Student: The target is the transcriptional regulator MraZ from Bacillota: MSAVIGKYPAKLDEKSRLFVPSKLRAELGDTFFVTLGVNCGHRCLTVYTAEEWKRLSDNYNAMSISQRSGATSLIFMNAAECSPDKQYRFSLTQFLLSYAGIDREVMIVGRAGQAEIWDAKEFTDFERENLTPEKLLASLEAIGL

The starting design is a 73-residue minibinder: QNISLAGFLSRLKELVKAAEKSGDPEEYIEQMRELMEEMIEYMKEEGLLDEEEEKELREIFRKFIEKVKRRLQ

Where do they meet?

Tutor: Mostly along the target's C-terminal stretch, where the binder's three helices cover target Leu131, Pro133, Leu136, Leu140, Ile143 and Leu145. Beside this hydrophobic strip lie the charged target residues Lys7, Arg111 and Glu127. All structures and binding outcomes here are computer predictions, not measurements.

Student: How does the binder mutant Asn2Glu, Phe61Tyr, Arg71Phe compare with the start?

Tutor: It is predicted to bind about as well, so the start stays. Tyr61 still meets target Leu140. Phe71 keeps contact with target Leu145 but loses arginine's hydrogen bond to the target's Gly144 backbone. The binder shifts, and Glu2 leaves target Lys7.

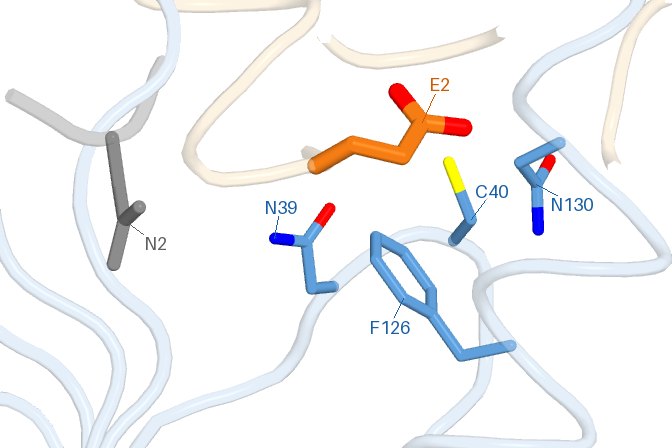
Asn2Glu near target Asn39, Cys40, Phe126 and Asn130, with the old binder overlaid on the new pose, the old side chain gray, the new orange and target residues blue. Here and below, any dashes link polar atoms that lie close in one sampled model; a bond that most other predictions lack is treated as absent in the text.

Student: Are Tyr42Phe, Leu49Lys and Val68Ile likely to reinforce the interaction?

Tutor: No, they likely undermine it badly, leaving no reliable placement. Phe42 lacks the hydroxyl for hydrogen bonding to target Lys7 and Glu127, and Lys49 puts charge where leucine met target Pro133. Either could matter, as could extra bulk beside target Leu145.

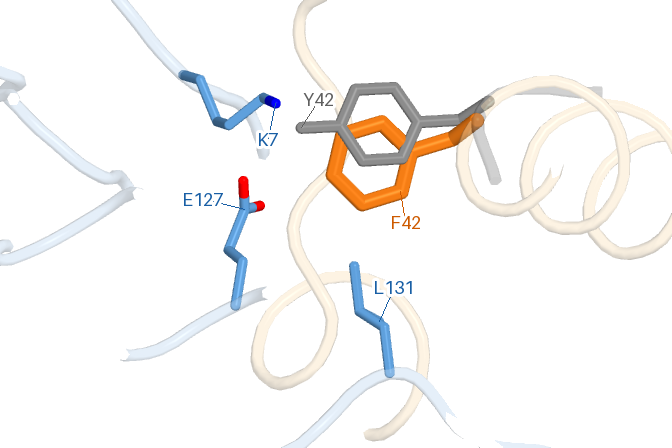
Tyr42Phe beside target Lys7, Glu127 and Leu131.

Student: Would a mutant with Ala6Glu and Arg11Asp bind better or worse?

Tutor: Better, by prediction, and it becomes the best design so far. Position 6 trades target Arg111 for a graze of Gln114, while position 11 moves from target Ile5 to Met1. In the shifted pose, binder Glu46 forms a salt bridge with target Lys7. Added negative charge may suit this basic neighborhood.

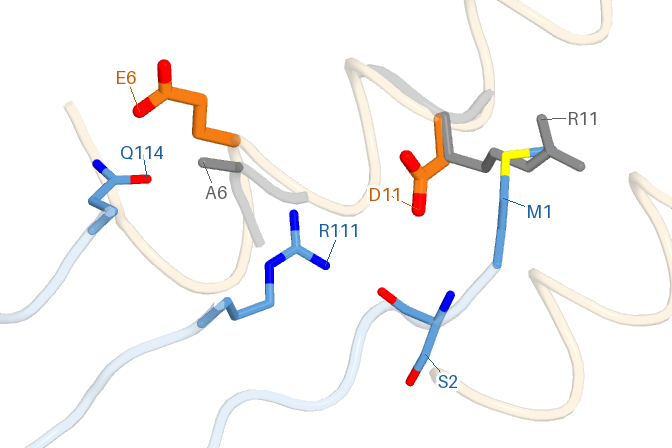
Arg11Asp and Ala6Glu near target Met1, Ser2, Arg111 and Gln114, with the old binder overlaid on the new pose.

Student: Is the Leu9Met, Lys13Phe, Glu46Asp mutant stronger or weaker than that?

Tutor: Far weaker in the model, with no dependable pose. Leu9 lay against target Ser139, Lys13 against target Ile143, and Glu46 paired with target Lys7. All change together, so the cause is unresolved.

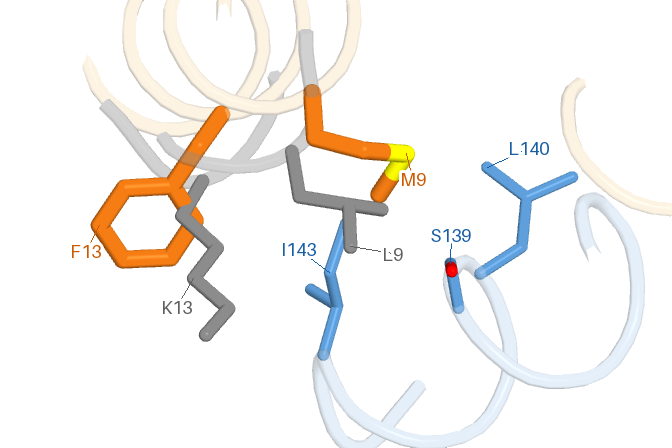
Leu9Met and Lys13Phe beside target Ser139, Leu140 and Ile143.

Student: Up, down or flat for Ser10Val with Ile29Val?

Tutor: Predicted binding goes sharply down. Neither original residue steadily touches the target, and of the replacements only Val10 brushes target Ile5. The binder shifts and loses its salt bridge to target Lys7. Shortening Ile29 might disturb the binder's own packing, but the contacts don't establish that.

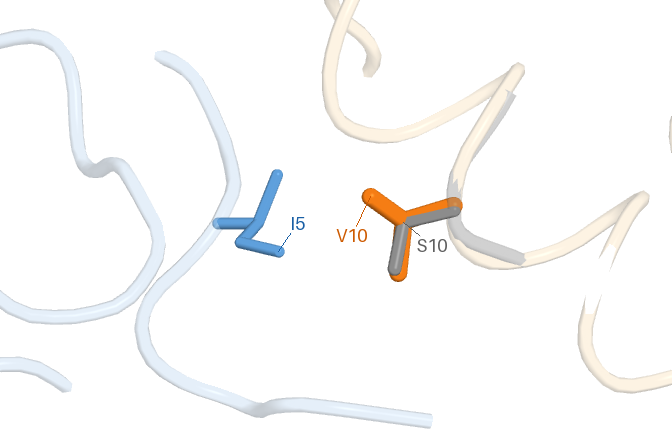
Ser10Val near target Ile5, with the old binder overlaid on the new pose.

Student: Is Leu35Glu with Leu57His neutral?

Tutor: No, it is predicted to be very detrimental, and the placement becomes uncertain. Leu57 rested on target Pro133 and Leu136, a nonpolar patch that probably suits histidine poorly. Leu35 had no steady target contact, but charge there could unsettle the fold.

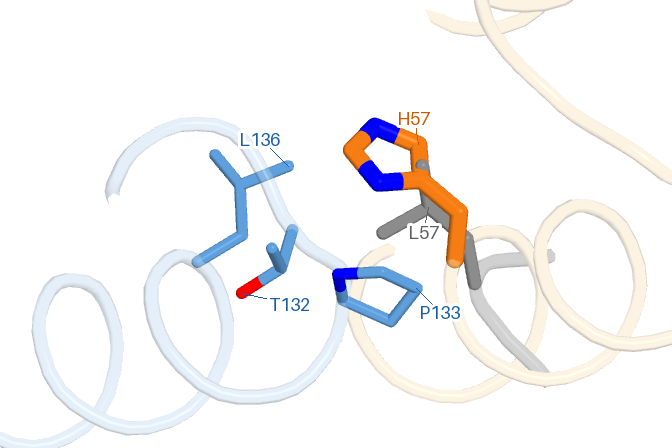
Leu57His laid onto the earlier pose, beside target Thr132, Pro133 and Leu136.

Student: How does Gln1Ser with Leu48Tyr compare?

Tutor: It is predicted to bind more tightly, and both mutations carry forward. Tyr48 keeps leucine's contacts with target Glu127 and Leu131, reaches target Arg128 and hydrogen bonds to that glutamate. A ring with a polar tip plausibly suits this mixed surface. Ser1 gives up a backbone hydrogen bond to target Asn39. As the binder shifts, its Ile3 backbone bonds to target Lys7 and its Glu46 salt bridge disappears.

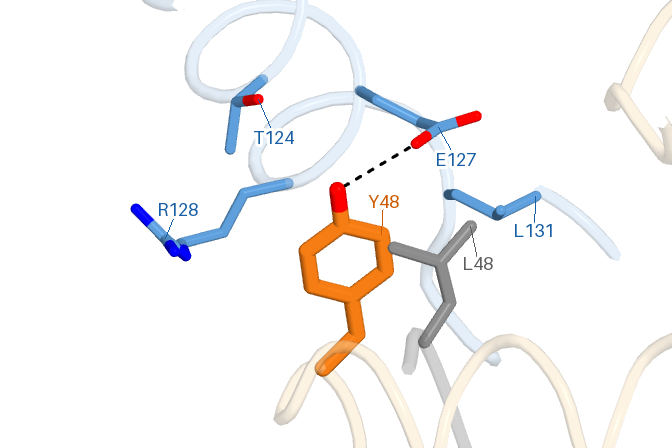
Leu48Tyr among target Thr124, Glu127, Arg128 and Leu131.

Student: Do Leu5Lys, Leu12Arg and Glu56Ser reinforce that interface?

Tutor: No, they likely undermine it severely, and no trustworthy pose emerges. Leu5 sat against target Leu131 and Leu136, while Leu12 skimmed target Leu140 and Ile143. Burying charges there is probably costly, though replacing Glu56 beside target Pro133 may contribute.

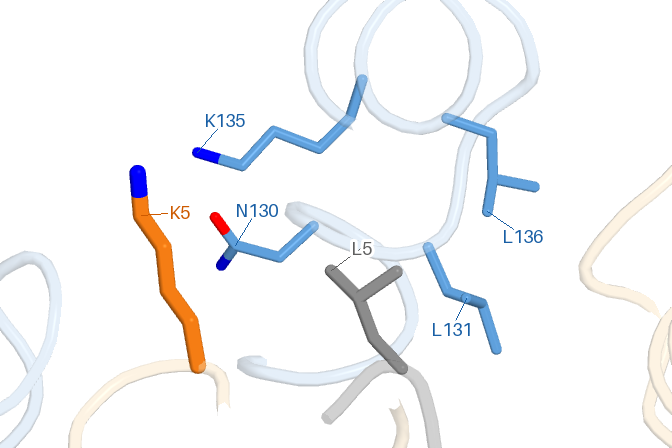
Leu5Lys laid onto the earlier pose, near target Asn130, Leu131, Lys135 and Leu136.

Student: Better or worse with Ile40Leu and Arg71Ala?

Tutor: Neither; predicted binding is about the same, so they aren't kept. Position 40 stays off the interface. Ala71 loses the hydrogen bond to target Gly144 and most contact with target Leu145, suggesting that arginine is dispensable.

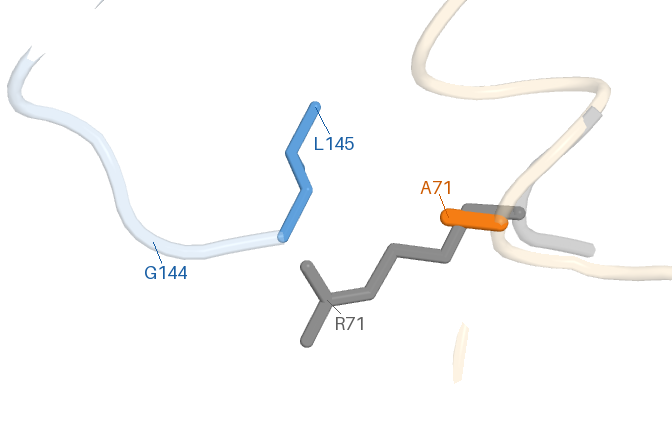
Arg71Ala beside target Gly144 and Leu145.

Student: Is the Glu6Ala, Tyr48Leu mutant stronger or weaker?

Tutor: Much weaker, as modelled. In the best design so far, Glu6 has a salt bridge with target Arg111 and Tyr48 a hydrogen bond with target Glu127. These reversions remove both, although Leu48 still touches target Arg128 and Leu131. The polar links appear valuable, but their contributions aren't separated.

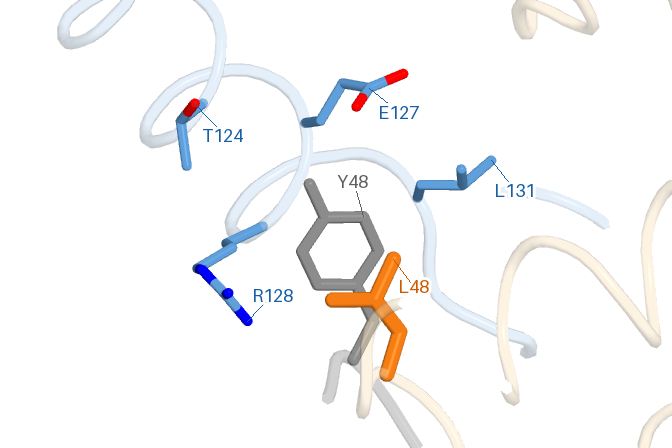
Tyr48Leu among target Thr124, Glu127, Arg128 and Leu131.

Student: Which way does binding go with Ser1Ala and Glu56Ile?

Tutor: The prediction is flat, and neither is retained. Alanine grazes target Lys7 as serine did, and Ile56 touches target Pro133 less than glutamate did. Both positions seem peripheral.

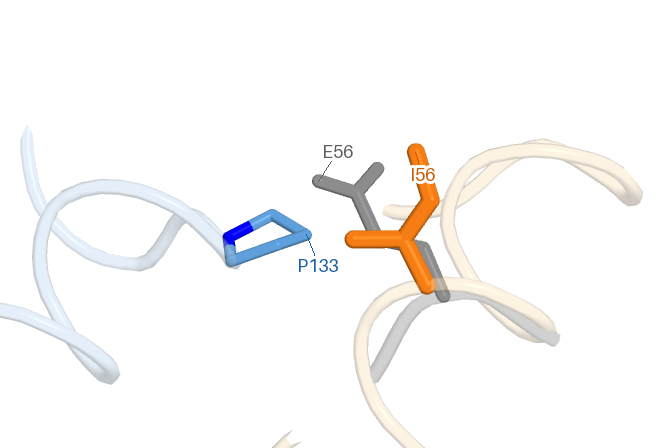
Glu56Ile near target Pro133.

Student: Are Tyr42His, Val68Thr and Arg71Glu neutral together?

Tutor: No, they are computed to be detrimental. His42 keeps the hydrogen bond to target Lys7 but loses target Glu127 and Leu131, perhaps through its shorter reach. Thr68 and Glu71 both let go of target Leu145, so both ends of the interface lose contacts.

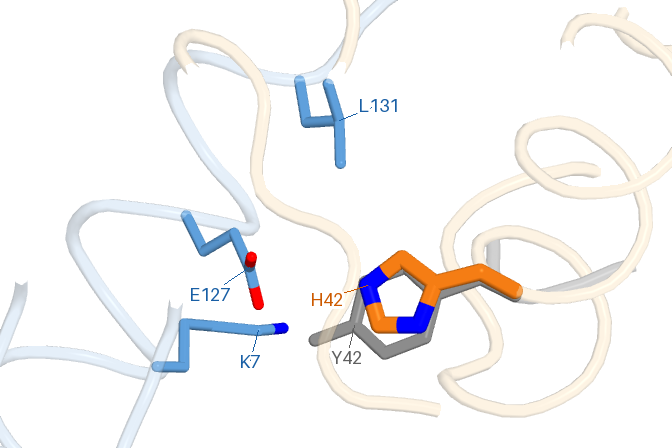
Tyr42His beside target Lys7, Glu127 and Leu131.

Student: How does Glu53Tyr with Ile60Val fare?

Tutor: It is expected to bind far more weakly, with no convincing placement. Ile60 spanned target Pro133 and Leu137, where the smaller valine may leave a gap. Tyrosine might also crowd target Pro133, which Glu53 touched.

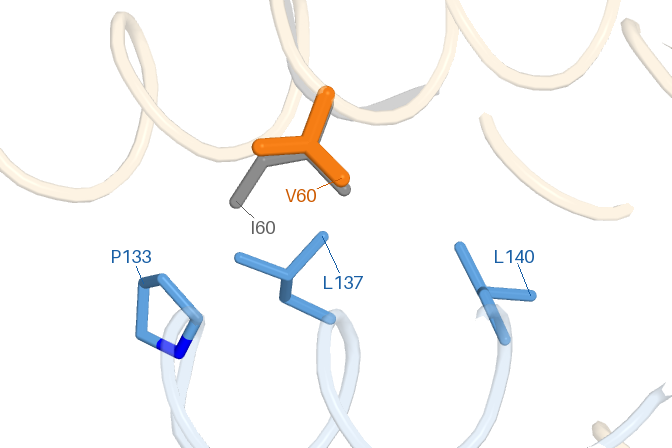
Ile60Val laid onto the earlier pose, near target Pro133, Leu137 and Leu140.

Student: Is the interaction reinforced by Ser1Asp and Met39Tyr?

Tutor: No, it is likely greatly undermined, and the pose is unresolved. Flexible Met39 fitted against target Leu131, where a rigid ring may be too bulky. Ser1 only skimmed target Lys7, though an effect of aspartate can't be excluded.

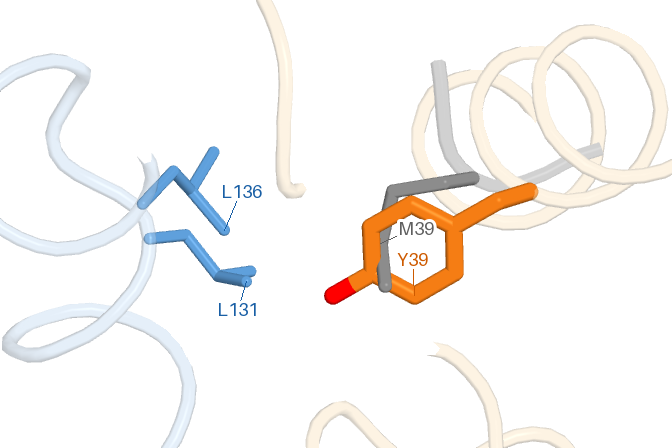
Met39Tyr beside target Leu131 and Leu136.

Student: Would Asn2Tyr with Ser4Phe bind better or worse?

Tutor: Worse; predicted binding drops. Tyr2 reaches target Phe126, Glu127 and Leu131, and position 4 moves from target Lys7 to Ile5. However, the hydrogen bonds from binder Asn2 and Ile3 to target Lys7 vanish. The new contacts apparently don't repay the losses.

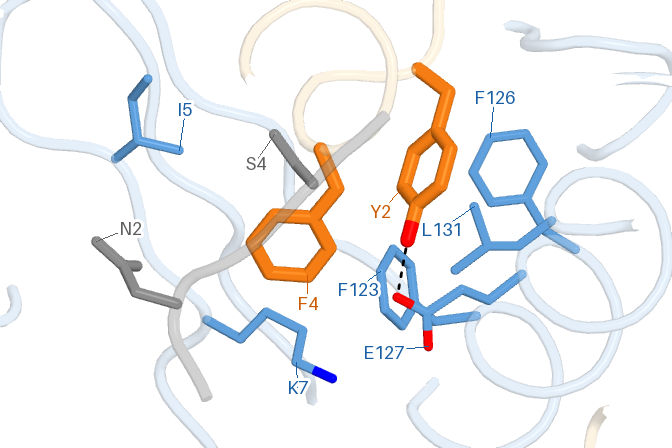
Asn2Tyr and Ser4Phe near target Ile5, Lys7, Phe126, Glu127 and Leu131, with the old binder overlaid on the new pose.

Student: Stronger or weaker with Ser4Tyr, Glu46Asp and Arg71Phe?

Tutor: Far weaker, by prediction. Tyr4 leaves target Lys7 for target Val4, Ile5 and Leu131, Asp46 gains a salt bridge to that lysine, and Phe71 loses the bond to target Gly144. The shifted binder also loses the links from its Ile3 to target Lys7 and its Glu6 to target Arg111, which may outweigh the gains.

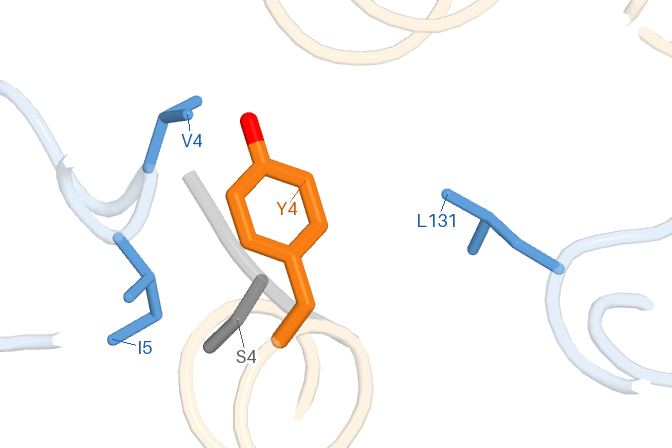
Ser4Tyr near target Val4, Ile5 and Leu131, with the old binder overlaid on the new pose.

Student: Up, down or flat for Met43Ser with Lys67Trp?

Tutor: Steeply down in the model, with no credible bound arrangement. Met43 stretched across target Leu131, Thr132 and Leu136, a space serine probably can't fill. Tryptophan may also fit poorly where Lys67 lay along target Leu145.

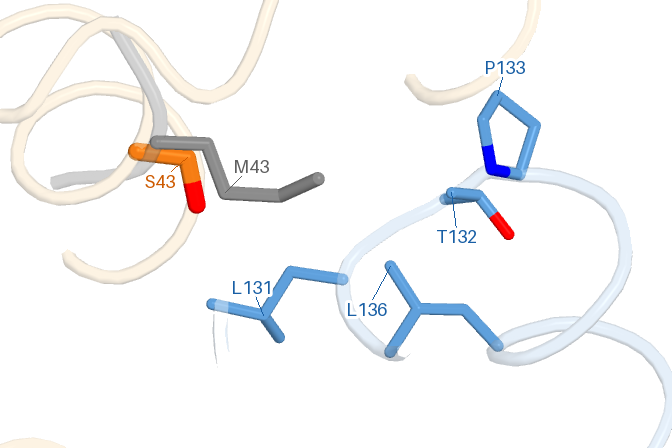
Met43Ser beside target Leu131, Thr132, Pro133 and Leu136.

Student: Is the combination of Ser10Val, Glu53Lys and Lys55Ala neutral?

Tutor: No, it is predicted to be beneficial and becomes the best design so far. Val10 makes a hydrophobic contact with target Ile5, which serine only grazed. Lys53 eases off target Pro133, and position 55 stays outside the interface, where alanine may favor the helix. No mutation earns sole credit, but the earlier drop with Ser10Val now seems due to Ile29Val or the different background.

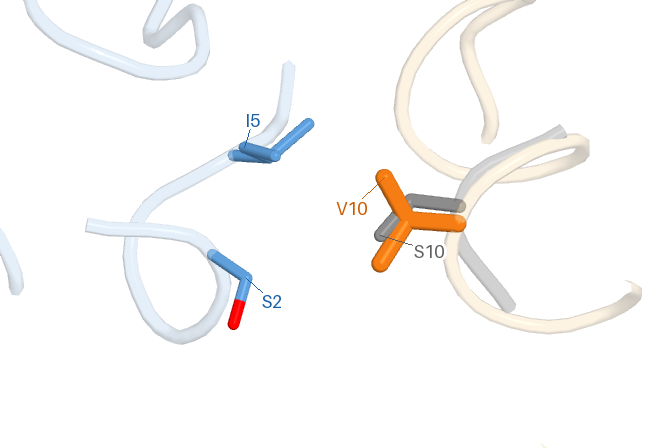
Ser10Val beside target Ser2 and Ile5.

Student: How does Glu20Lys with Met39Leu compare?

Tutor: It is predicted to bind about equally, so neither is kept. Lys20 newly hydrogen bonds to the target's Leu145 backbone, and Leu39 keeps target Leu131 while adding Leu136. Binder Met43 loses target Thr132. Extra contacts evidently don't guarantee a gain.

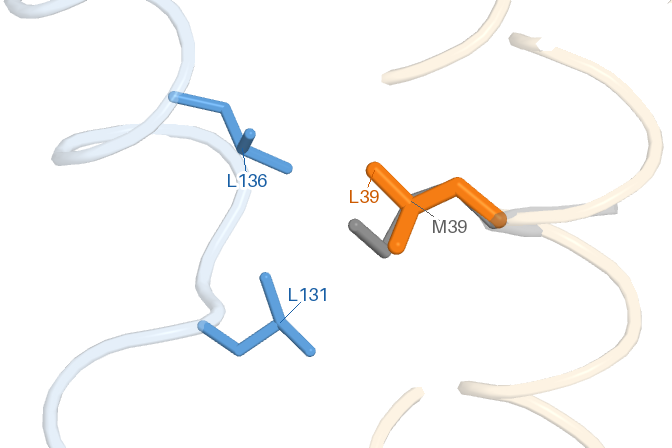
Met39Leu beside target Leu131 and Leu136.

Student: Which design is best overall?

Tutor: The one carrying Gln1Ser, Ala6Glu, Ser10Val, Arg11Asp, Leu48Tyr, Glu53Lys and Lys55Ala: SNISLEGFLVDLKELVKAAEKSGDPEEYIEQMRELMEEMIEYMKEEGYLDEEKEAELREIFRKFIEKVKRRLQ

It is predicted to bind far better than the start, with a confidently modelled interface.

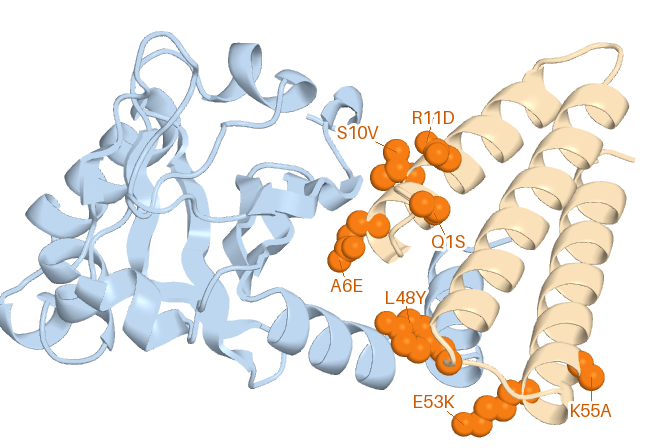
The final complex, with the target pale blue, the binder pale orange and side chains that differ from the start as orange spheres.

Student: What does this target want from a binder?

Tutor: The predictions favor a well-fitted hydrophobic face. Binder Leu5, Phe8, Met39 and Met43 cover the target's Leu131 and Leu136 patch, with leucine apparently acceptable at 39. Binder Leu49, Leu57 and Ile60 surround target Pro133, while binder Phe61, Phe64 and Val68 continue along the target from Leu140 to Leu145.

At the polar edge, they favor binder tyrosines at 42 and 48 bonding to target Glu127, and glutamate at 6 facing target Arg111. The binder's compact Asn2, Ile3, Ser4 loop holds target Lys7, and valine at 10 can cover target Ile5. Binder positions 1, 56 and 71 look more permissive.

The predictions argue against charged or polar replacements in the hydrophobic face, smaller side chains at 43 or 60, and aromatic rings at 4 or 39. Since mutations always come in groups here, each of these preferences remains an inference.